Mutating a nanobody against a barstar family protein

The target is a barstar family protein from an unclassified Crossiella, possibly a single domain of it: MTAVEHVVDGSELRTKRAVLQAFARALSFPDYFGANLDALYDCLTDLSWLPDGAHRLHWTHAEVLRRSDPAAFAGISEVLADAVAANPRLTVQVSA

The binder starts as this nanobody, numbered sequentially along its chain: EVQLVESGGGLVQAGGSLRLSCVASGIPLSFLYLAWYRQPPGNERDWVATISELRTKYADSVKGRFTVSRDNAKNTLYLQMNSLEPEDTATYYCWDAFSNIWGQGTLVTVSS

Modelled complex:
């Protein structure tokens, strides 16, 4: 069973805001998305605007954010894990 | 190609201690979101503990007895189990939430 794949290329994404905006573009978040961690969790546990079925978020070159803003990397990672646990439609792959 | 390999299981008497290891390969541990689960004989897998950069969480049944930790240099997650009870008998699994990959499991048997 193949999920719809959504790729975020993190190679130039050095801030929390840049990564969150990239997630918003990749997963087509609603226009009211405020680029914060609570908003990220709400959108990831919803996904009702995407086609029915499973969705996979693949964040590549994530070490760029981890090096430039370790606290942001940790916070985003927590939200991703919490969202995957709460939403069976969502899976995540994080790559360095 | 994330791979998780558990070890450290064995037979231990009630009240004893045991430390389990989960070695990750294919990616640094900091890019994984890891948890311990256990499956008692003939039962479903139960959540035991989760560790992240920000917090550690434990199931009520193991609080105060089990401690999860990690060593990024060895790419290894640990579960220190103290004051073991026969009810802790299970196959213990390491799981990565991001990739949904499980290890093969390591059997812990606690005798009375």
């Amino acid at each position: 069973m193949t999920a719809v794949e959504h790729v975020v290329d993190g190679s130039e994404l050095r801030t929390k805001r840049a990564v969150l905006q990239a997630f918003a573009r990749a997963l087509s978040f609603p226009d009211y998305f405020g680029a914060n961690l609570d908003a990220l969790y709400d959108c990831l546990t919803d996904l009702s605007w995407l086609p029915d079925g499973a969705h996979r978020l693949h964040w590549t070159h994530a070490e760029v954010l981890r090096r430039s803003d370790p606290a942001a990397f940790a916070g985003i990672s927590e939200v991703l894990a919490d969202a995957v646990a709460a939403n069976p439609r969502l899976t995540v792959q994080v790559s360095a | 190609e994330v791979q998780l390999v558990e070890s450290g299981g064995g037979l231990v008497q009630a009240g004893g201690s045991l430390r389990l290891s989960c070695v990750a390969s294919g990616i640094p541990l900091s890019f994984l979101y890891l948890a311990w689960y256990r499956q008692p004989p003939g039962n479903e897998r139960d959540w035991v503990a989760t560790i992240s950069e920000l917090r550690t969480k434990y199931a009520d049944s193991v609080k105060g007895r089990f401690t999860v930790s990690r060593d990024n240099a060895k790419n290894t997650l640990y579960l220190q189990m103290n004051s073991l009870e026969p009810e802790d008998t299970a196959t213990y699994y390491c799981w990565d939430a991001f990739s949904n990959i499980w290890g093969q499991g390591t059997l812990v048997t606690v005798s009375s």

All structures and binding changes described here are predictions of a computational model, not experimental observations.

The first round mutates binder asparagine 100, in CDR3, to arginine, and computed binding goes up sharply. The starting nanobody has no reliable placement on the target, whereas Arg100 now lies against target Val84 and Pro88 and hydrogen-bonds to the backbone of Val84, Asn87, Pro88 and Leu90. Here a target helix ends in a loop, and arginine's long, donor-rich side chain probably anchors the binder by reaching exposed carbonyl oxygens. This becomes the best design so far.

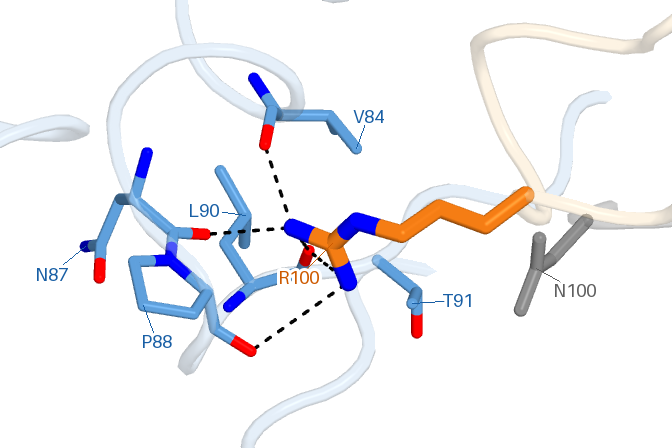
Asparagine 100 to arginine near target Val84, Asn87, Pro88 and Leu90, with the old side chain gray, the new one orange and target residues blue. Each close-up shows one of several predicted models, with close polar atoms joined by dashes; the text follows the consensus of the predictions, so the two can differ.

The second round changes tyrosine 33 in CDR1 to arginine and arginine 100 to isoleucine. Predicted binding is much weaker, and the model no longer settles on a complex. Binder Tyr33 had rested on target Ser77, Glu78 and Ala81, and isoleucine cannot make arginine's side-chain hydrogen bonds. Either loss could matter, and both mutations are dropped.

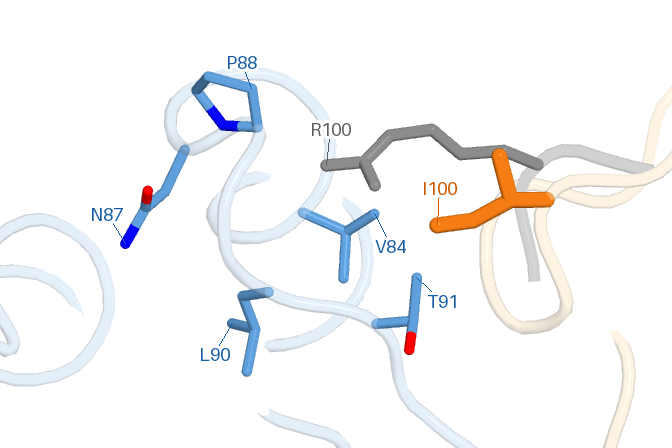
Arginine 100 to isoleucine, overlaid on the earlier pose near target Val84, Asn87, Pro88 and Leu90.

Next, leucine 54 in CDR2 goes to alanine and arginine 100 to tyrosine. Computed binding falls steeply, again leaving no dependable pose. The pair gives up the leucine's contact with target Ala74 as well as the arginine's backbone bonds, so the arginine is suspected but not singled out. Neither change is kept.

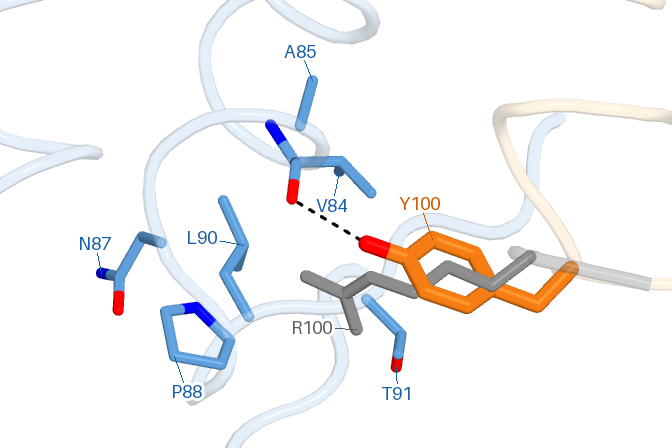
Arginine 100 to tyrosine beside target Val84, Asn87, Pro88 and Leu90.

In round four, serine 30 in CDR1 becomes leucine and glutamate 53 in CDR2 becomes aspartate, and predicted binding is improved. Binder Leu30 lies against target Arg66 without the serine's hydrogen bond. Asp53 keeps the salt bridge to Arg66 but gives up contact with target Phe73, while binder Leu54 gains contact with target Glu78. A nonpolar group beside the arginine and a shorter acid at its tip may fit better, although their contributions cannot be separated. Both enter the best design so far.

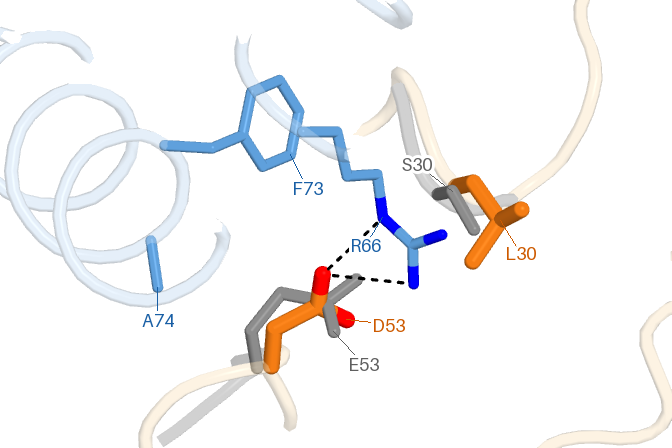
Glutamate 53 to aspartate and serine 30 to leucine, with target Arg66, Phe73 and Ala74.

With phenylalanine 31 in CDR1 mutated to isoleucine, predicted binding is essentially unchanged. The ring had covered target Ala62, Glu63, Phe73, Val94 and Ala96. Isoleucine trades Ala62 for Ser95 and keeps the rest, with small gains and losses nearby. A sizeable aliphatic group apparently serves this largely nonpolar patch too, but the design retains Phe31.

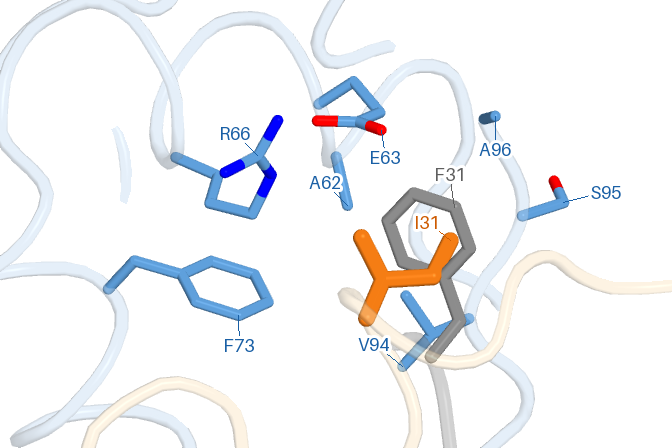
Phenylalanine 31 to isoleucine among target Ala62, Glu63, Phe73, Val94, Ser95 and Ala96.

Round six takes phenylalanine 31 to valine and tyrosine 33 to histidine, which greatly reduces predicted binding. Valine reaches only target Val94, Ser95 and Ala96, histidine loses target Ser77, and binder Leu54 leaves target Glu78. The smaller side chains probably cover too little surface, and the pair is discarded.

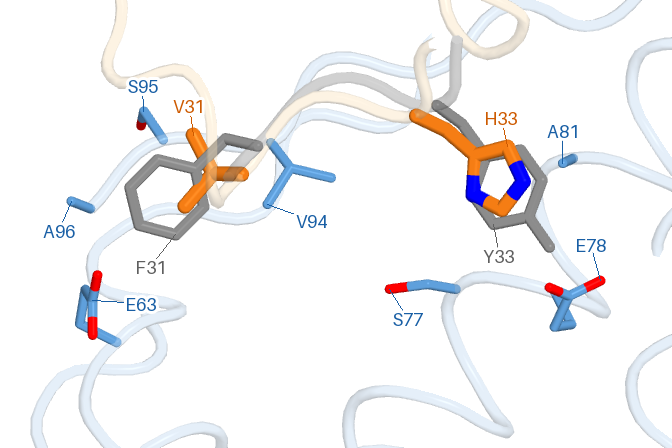
Phenylalanine 31 to valine and tyrosine 33 to histidine, near target Ser77, Glu78, Ala81 and Val94.

When isoleucine 27 in CDR1 is changed to proline, computed binding goes down. The isoleucine only grazed target Gln93 and Val94 and the proline makes no lasting contact, but the neighbors rearrange. Binder Leu30 leaves target Arg66 for Glu63 and a backbone bond with Val94, and binder Phe31 loses target Ala62 and Glu63. Proline's constrained backbone may reshape the loop unfavorably, and Ile27 stays.

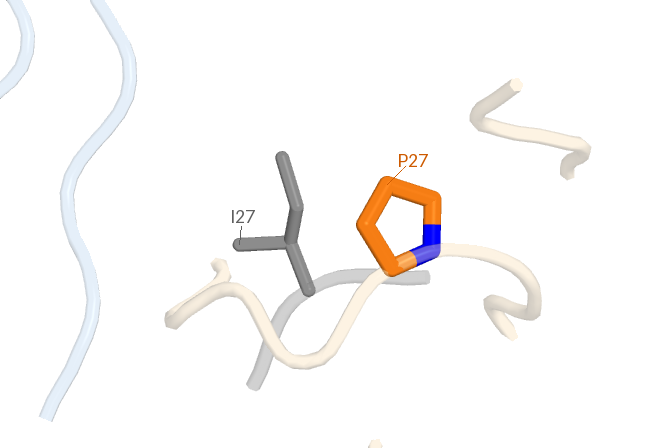
Isoleucine 27 to proline, with the old binder overlaid on the new pose and no target residue near enough to draw.

Mutating serine 99 in CDR3 to asparagine also weakens predicted binding. Serine brushed target Thr91 and Val92, and asparagine brushes target Arg56 and Val92, while binder Leu54 loses target Glu78. These marginal contacts do not clearly explain the result. The serine is retained.

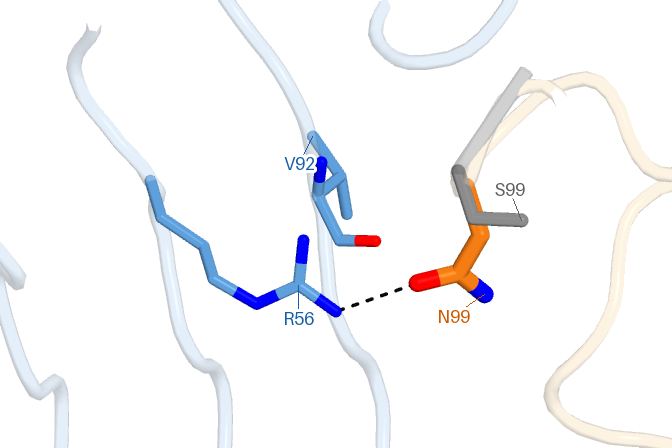
Serine 99 to asparagine beside target Arg56 and Val92.

Round nine mutates tyrosine 33 to tryptophan, and predicted binding is reduced. Both rings sit on target Ser77, Glu78 and Ala81, so the contacts offer no explanation, though the bulkier ring may fit this helix less well. Tyr33 remains.

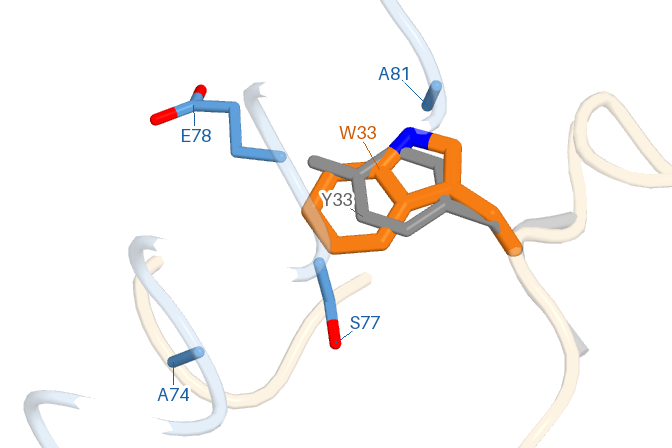
Tyrosine 33 to tryptophan against target Ser77, Glu78 and Ala81.

Changing tyrosine 33 to serine together with leucine 54 to glycine sends computed binding far down. Serine scarcely reaches target Ala81, and glycine loses the leucine's hold on target Ala74 and Glu78. Binder Asp53 now touches Ala74 but no longer pairs with target Arg66. Stripping this much cover from the helix probably loosens the region, and neither mutation is carried forward.

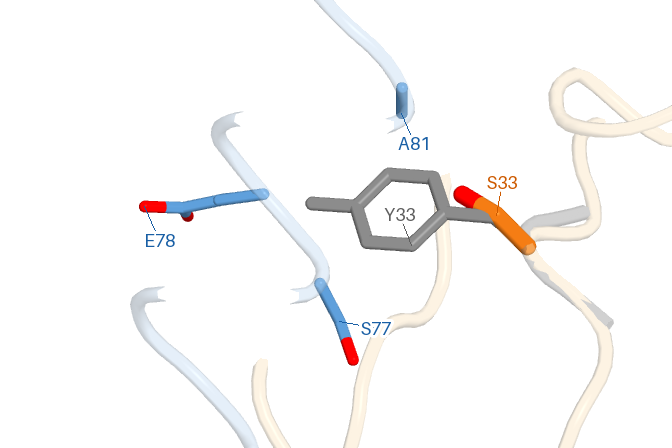
Tyrosine 33 to serine, with target Ser77, Glu78 and Ala81.

In round eleven, leucine 29 in CDR1 goes to valine and alanine 97 in CDR3 to tyrosine. Predicted binding is stronger. Position 29 has no persistent target contact before or after, while Tyr97 extends the alanine's contact with target Ala81 to Ala85. The gain could come from that added surface or from an indirect effect of valine on its loop. The double mutant is now the best design so far.

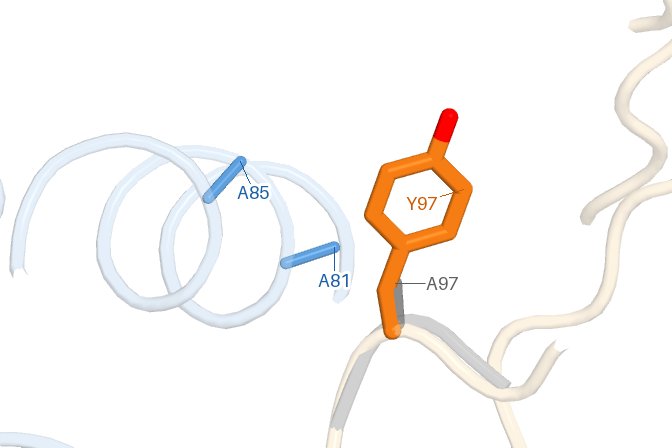
Alanine 97 to tyrosine over target Ala81 and Ala85.

Arginine 55 in CDR2 is then mutated to asparagine, and tyrosine 97 to arginine. Computed binding goes down. Arg97 still lies on target Ala81 and Ala85, but Asn55 loses the salt bridge to target Glu78, and binder Asp53 loses its bridge to target Arg66. New hydrogen bonds from binder Tyr33 and Ser52 to Glu78 apparently do not compensate, and the variant is set aside.

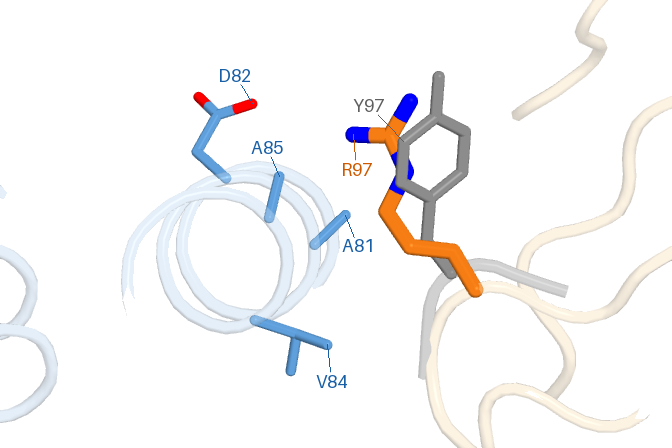
Tyrosine 97 to arginine near target Ala81, Asp82, Val84 and Ala85.

Round thirteen changes phenylalanine 31 to arginine and phenylalanine 98 in CDR3 to leucine. Predicted binding is greatly reduced, and the binder shifts on the target. Arg31 makes no stable contact with the patch that the ring covered. Phe98 had lain on target Ser77, Leu80, Ala81, Val92 and Val94, between helix and strand; leucine keeps the backbone hydrogen bond to Val92 but loses Ser77 and Val94. Poorer nonpolar packing is the likely cause, and both phenylalanines stay.

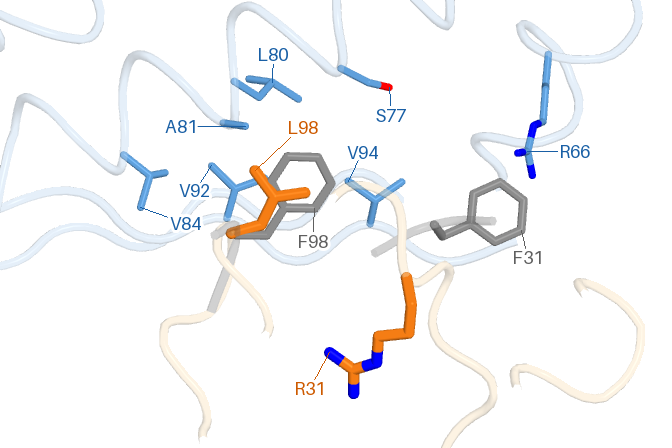
Phenylalanine 98 to leucine and phenylalanine 31 to arginine, with target Arg66, Ser77, Leu80, Val92 and Val94.

With phenylalanine 31 changed to tyrosine and aspartate 53 to isoleucine, predicted binding is much weaker. Tyr31 hydrogen-bonds to target Glu63 and Arg66 but leaves Ala62. Ile53 packs against target Phe73 and Ala74 and cannot form the salt bridge to Arg66, while binder Tyr33 slips off target Ser77 and Glu78. The new contacts seem a poor exchange for the old, and the pair is rejected.

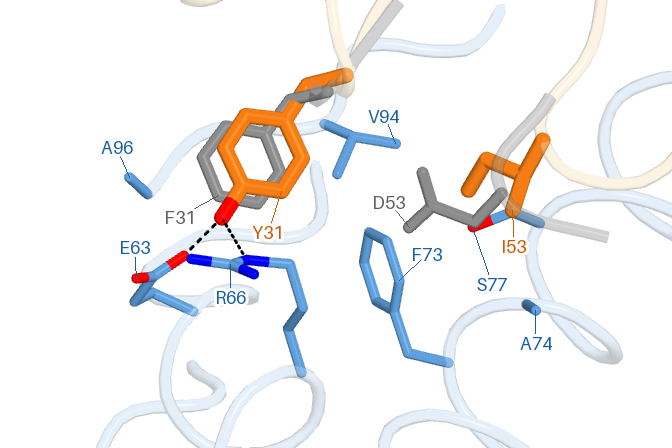
Phenylalanine 31 to tyrosine and aspartate 53 to isoleucine, near target Glu63, Arg66, Phe73 and Ala74.

Round fifteen combines phenylalanine 31 to isoleucine with leucine 54 to isoleucine, and computed binding drops markedly. Ile31 gains target Ser95 and a backbone bond to Val94 but loses Ala62 and Glu63. Ile54 keeps only target Ala74, and binder Tyr97 leaves target Ala85. Since Ile31 alone was tolerated in an earlier design, suspicion falls on the branching of Ile54 or on the combination. Neither is adopted.

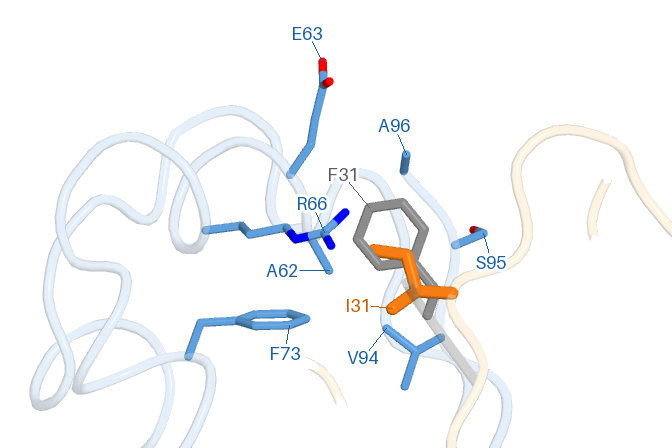
Phenylalanine 31 to isoleucine among target Ala62, Glu63, Phe73, Val94 and Ala96.

Tyrosine 33 to serine is next tried alone, and predicted binding is weaker. Of the ring's contacts with target Ser77, Glu78 and Ala81, only a faint touch on Ala81 survives. Tyrosine is kept, and since tryptophan also lowered predicted binding, the site appears to reward fit rather than bulk alone.

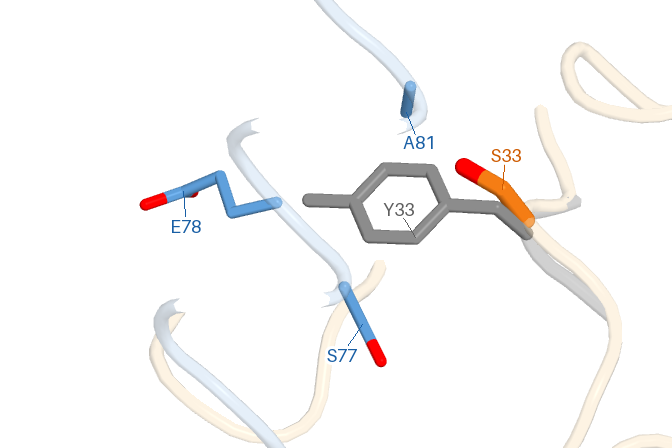
Tyrosine 33 to serine beside target Ser77, Glu78 and Ala81.

Mutating tyrosine 97 to glycine leaves predicted binding about the same. Glycine only skims target Ala81 and Val84, so the ring's packing on Ala81 and Ala85 seems dispensable. This casts doubt on tyrosine as the source of the gain in round eleven, although it stays in the design.

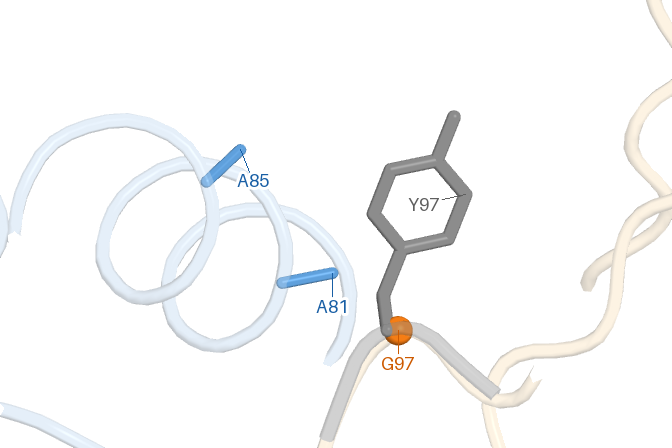
Tyrosine 97 to glycine, with target Ala81 and Ala85.

In round eighteen, arginine 100 alone goes to threonine, and computed binding goes down sharply. Threonine makes only glancing contact with target Val84 and Thr91, and the hydrogen bonds to the target backbone vanish. It is polar but presumably too short, which supports the reading of Arg100 as an anchor. The arginine is retained.

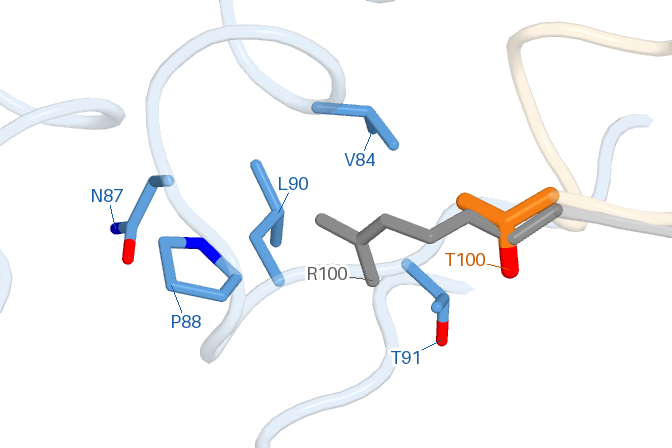
Arginine 100 to threonine near target Val84, Asn87, Pro88, Leu90 and Thr91.

Round nineteen mutates phenylalanine 98 to aspartate and arginine 100 to tyrosine. Predicted binding is far weaker, and no trustworthy pose remains. The pair removes the anchor and puts a charge where a ring met target Leu80, Val92 and Val94, either of which could be costly. Both mutations are dropped.

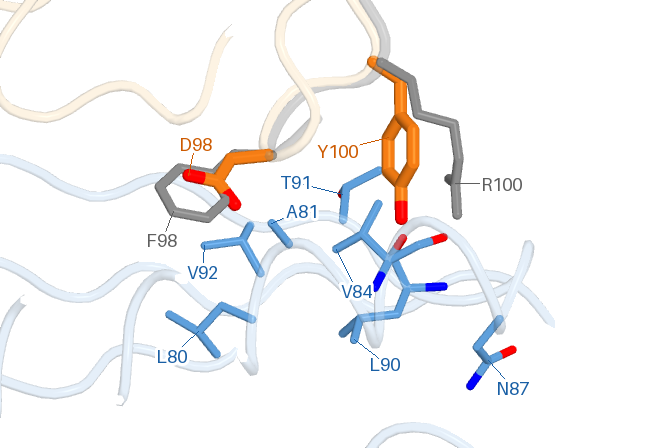
Phenylalanine 98 to aspartate and arginine 100 to tyrosine, overlaid on the earlier pose near target Leu80, Val84, Leu90 and Val92.

The best design overall comes from round eleven and carries Val29, Leu30, Asp53, Tyr97 and Arg100. Its interface is modelled with confidence, and its predicted binding is far stronger than that of the start.

Its sequence is: EVQLVESGGGLVQAGGSLRLSCVASGIPVLFLYLAWYRQPPGNERDWVATISDLRTKYADSVKGRFTVSRDNAKNTLYLQMNSLEPEDTATYYCWDYFSRIWGQGTLVTVSS

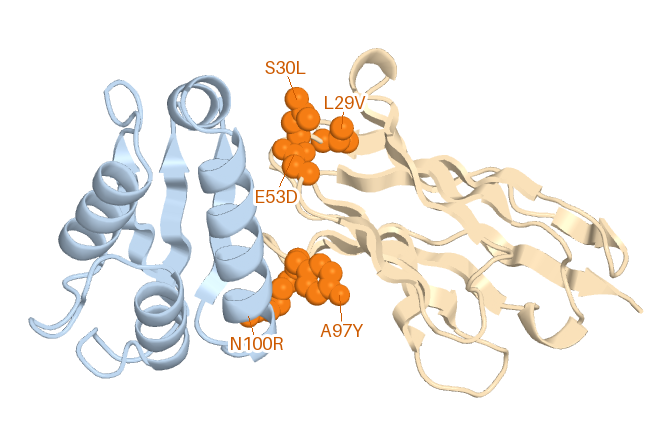
The final complex, with the target pale blue, the binder pale orange and the side chains that differ from the start as orange spheres.

Against this target, the predictions most clearly favor arginine at binder position 100, where it can hydrogen-bond to the target backbone from Val84 to Leu90. They also favor a large nonpolar residue at 31, phenylalanine or perhaps isoleucine, over target Phe73 and Val94, and tyrosine at 33 along target Ser77, Glu78 and Ala81. With less certainty, because these positions were changed only in pairs, they favor Phe98 between the target's helix and strand, Leu30 and an acidic residue at 53 beside target Arg66, Leu54 on target Ala74 and Glu78, and Arg55 paired with Glu78. Binder position 97 seems to need no side chain. The predictions argue against replacing Arg100, shrinking or enlarging Tyr33, introducing proline at 27 or asparagine at 99, and probably against placing charges on the nonpolar patches or giving up the salt bridges.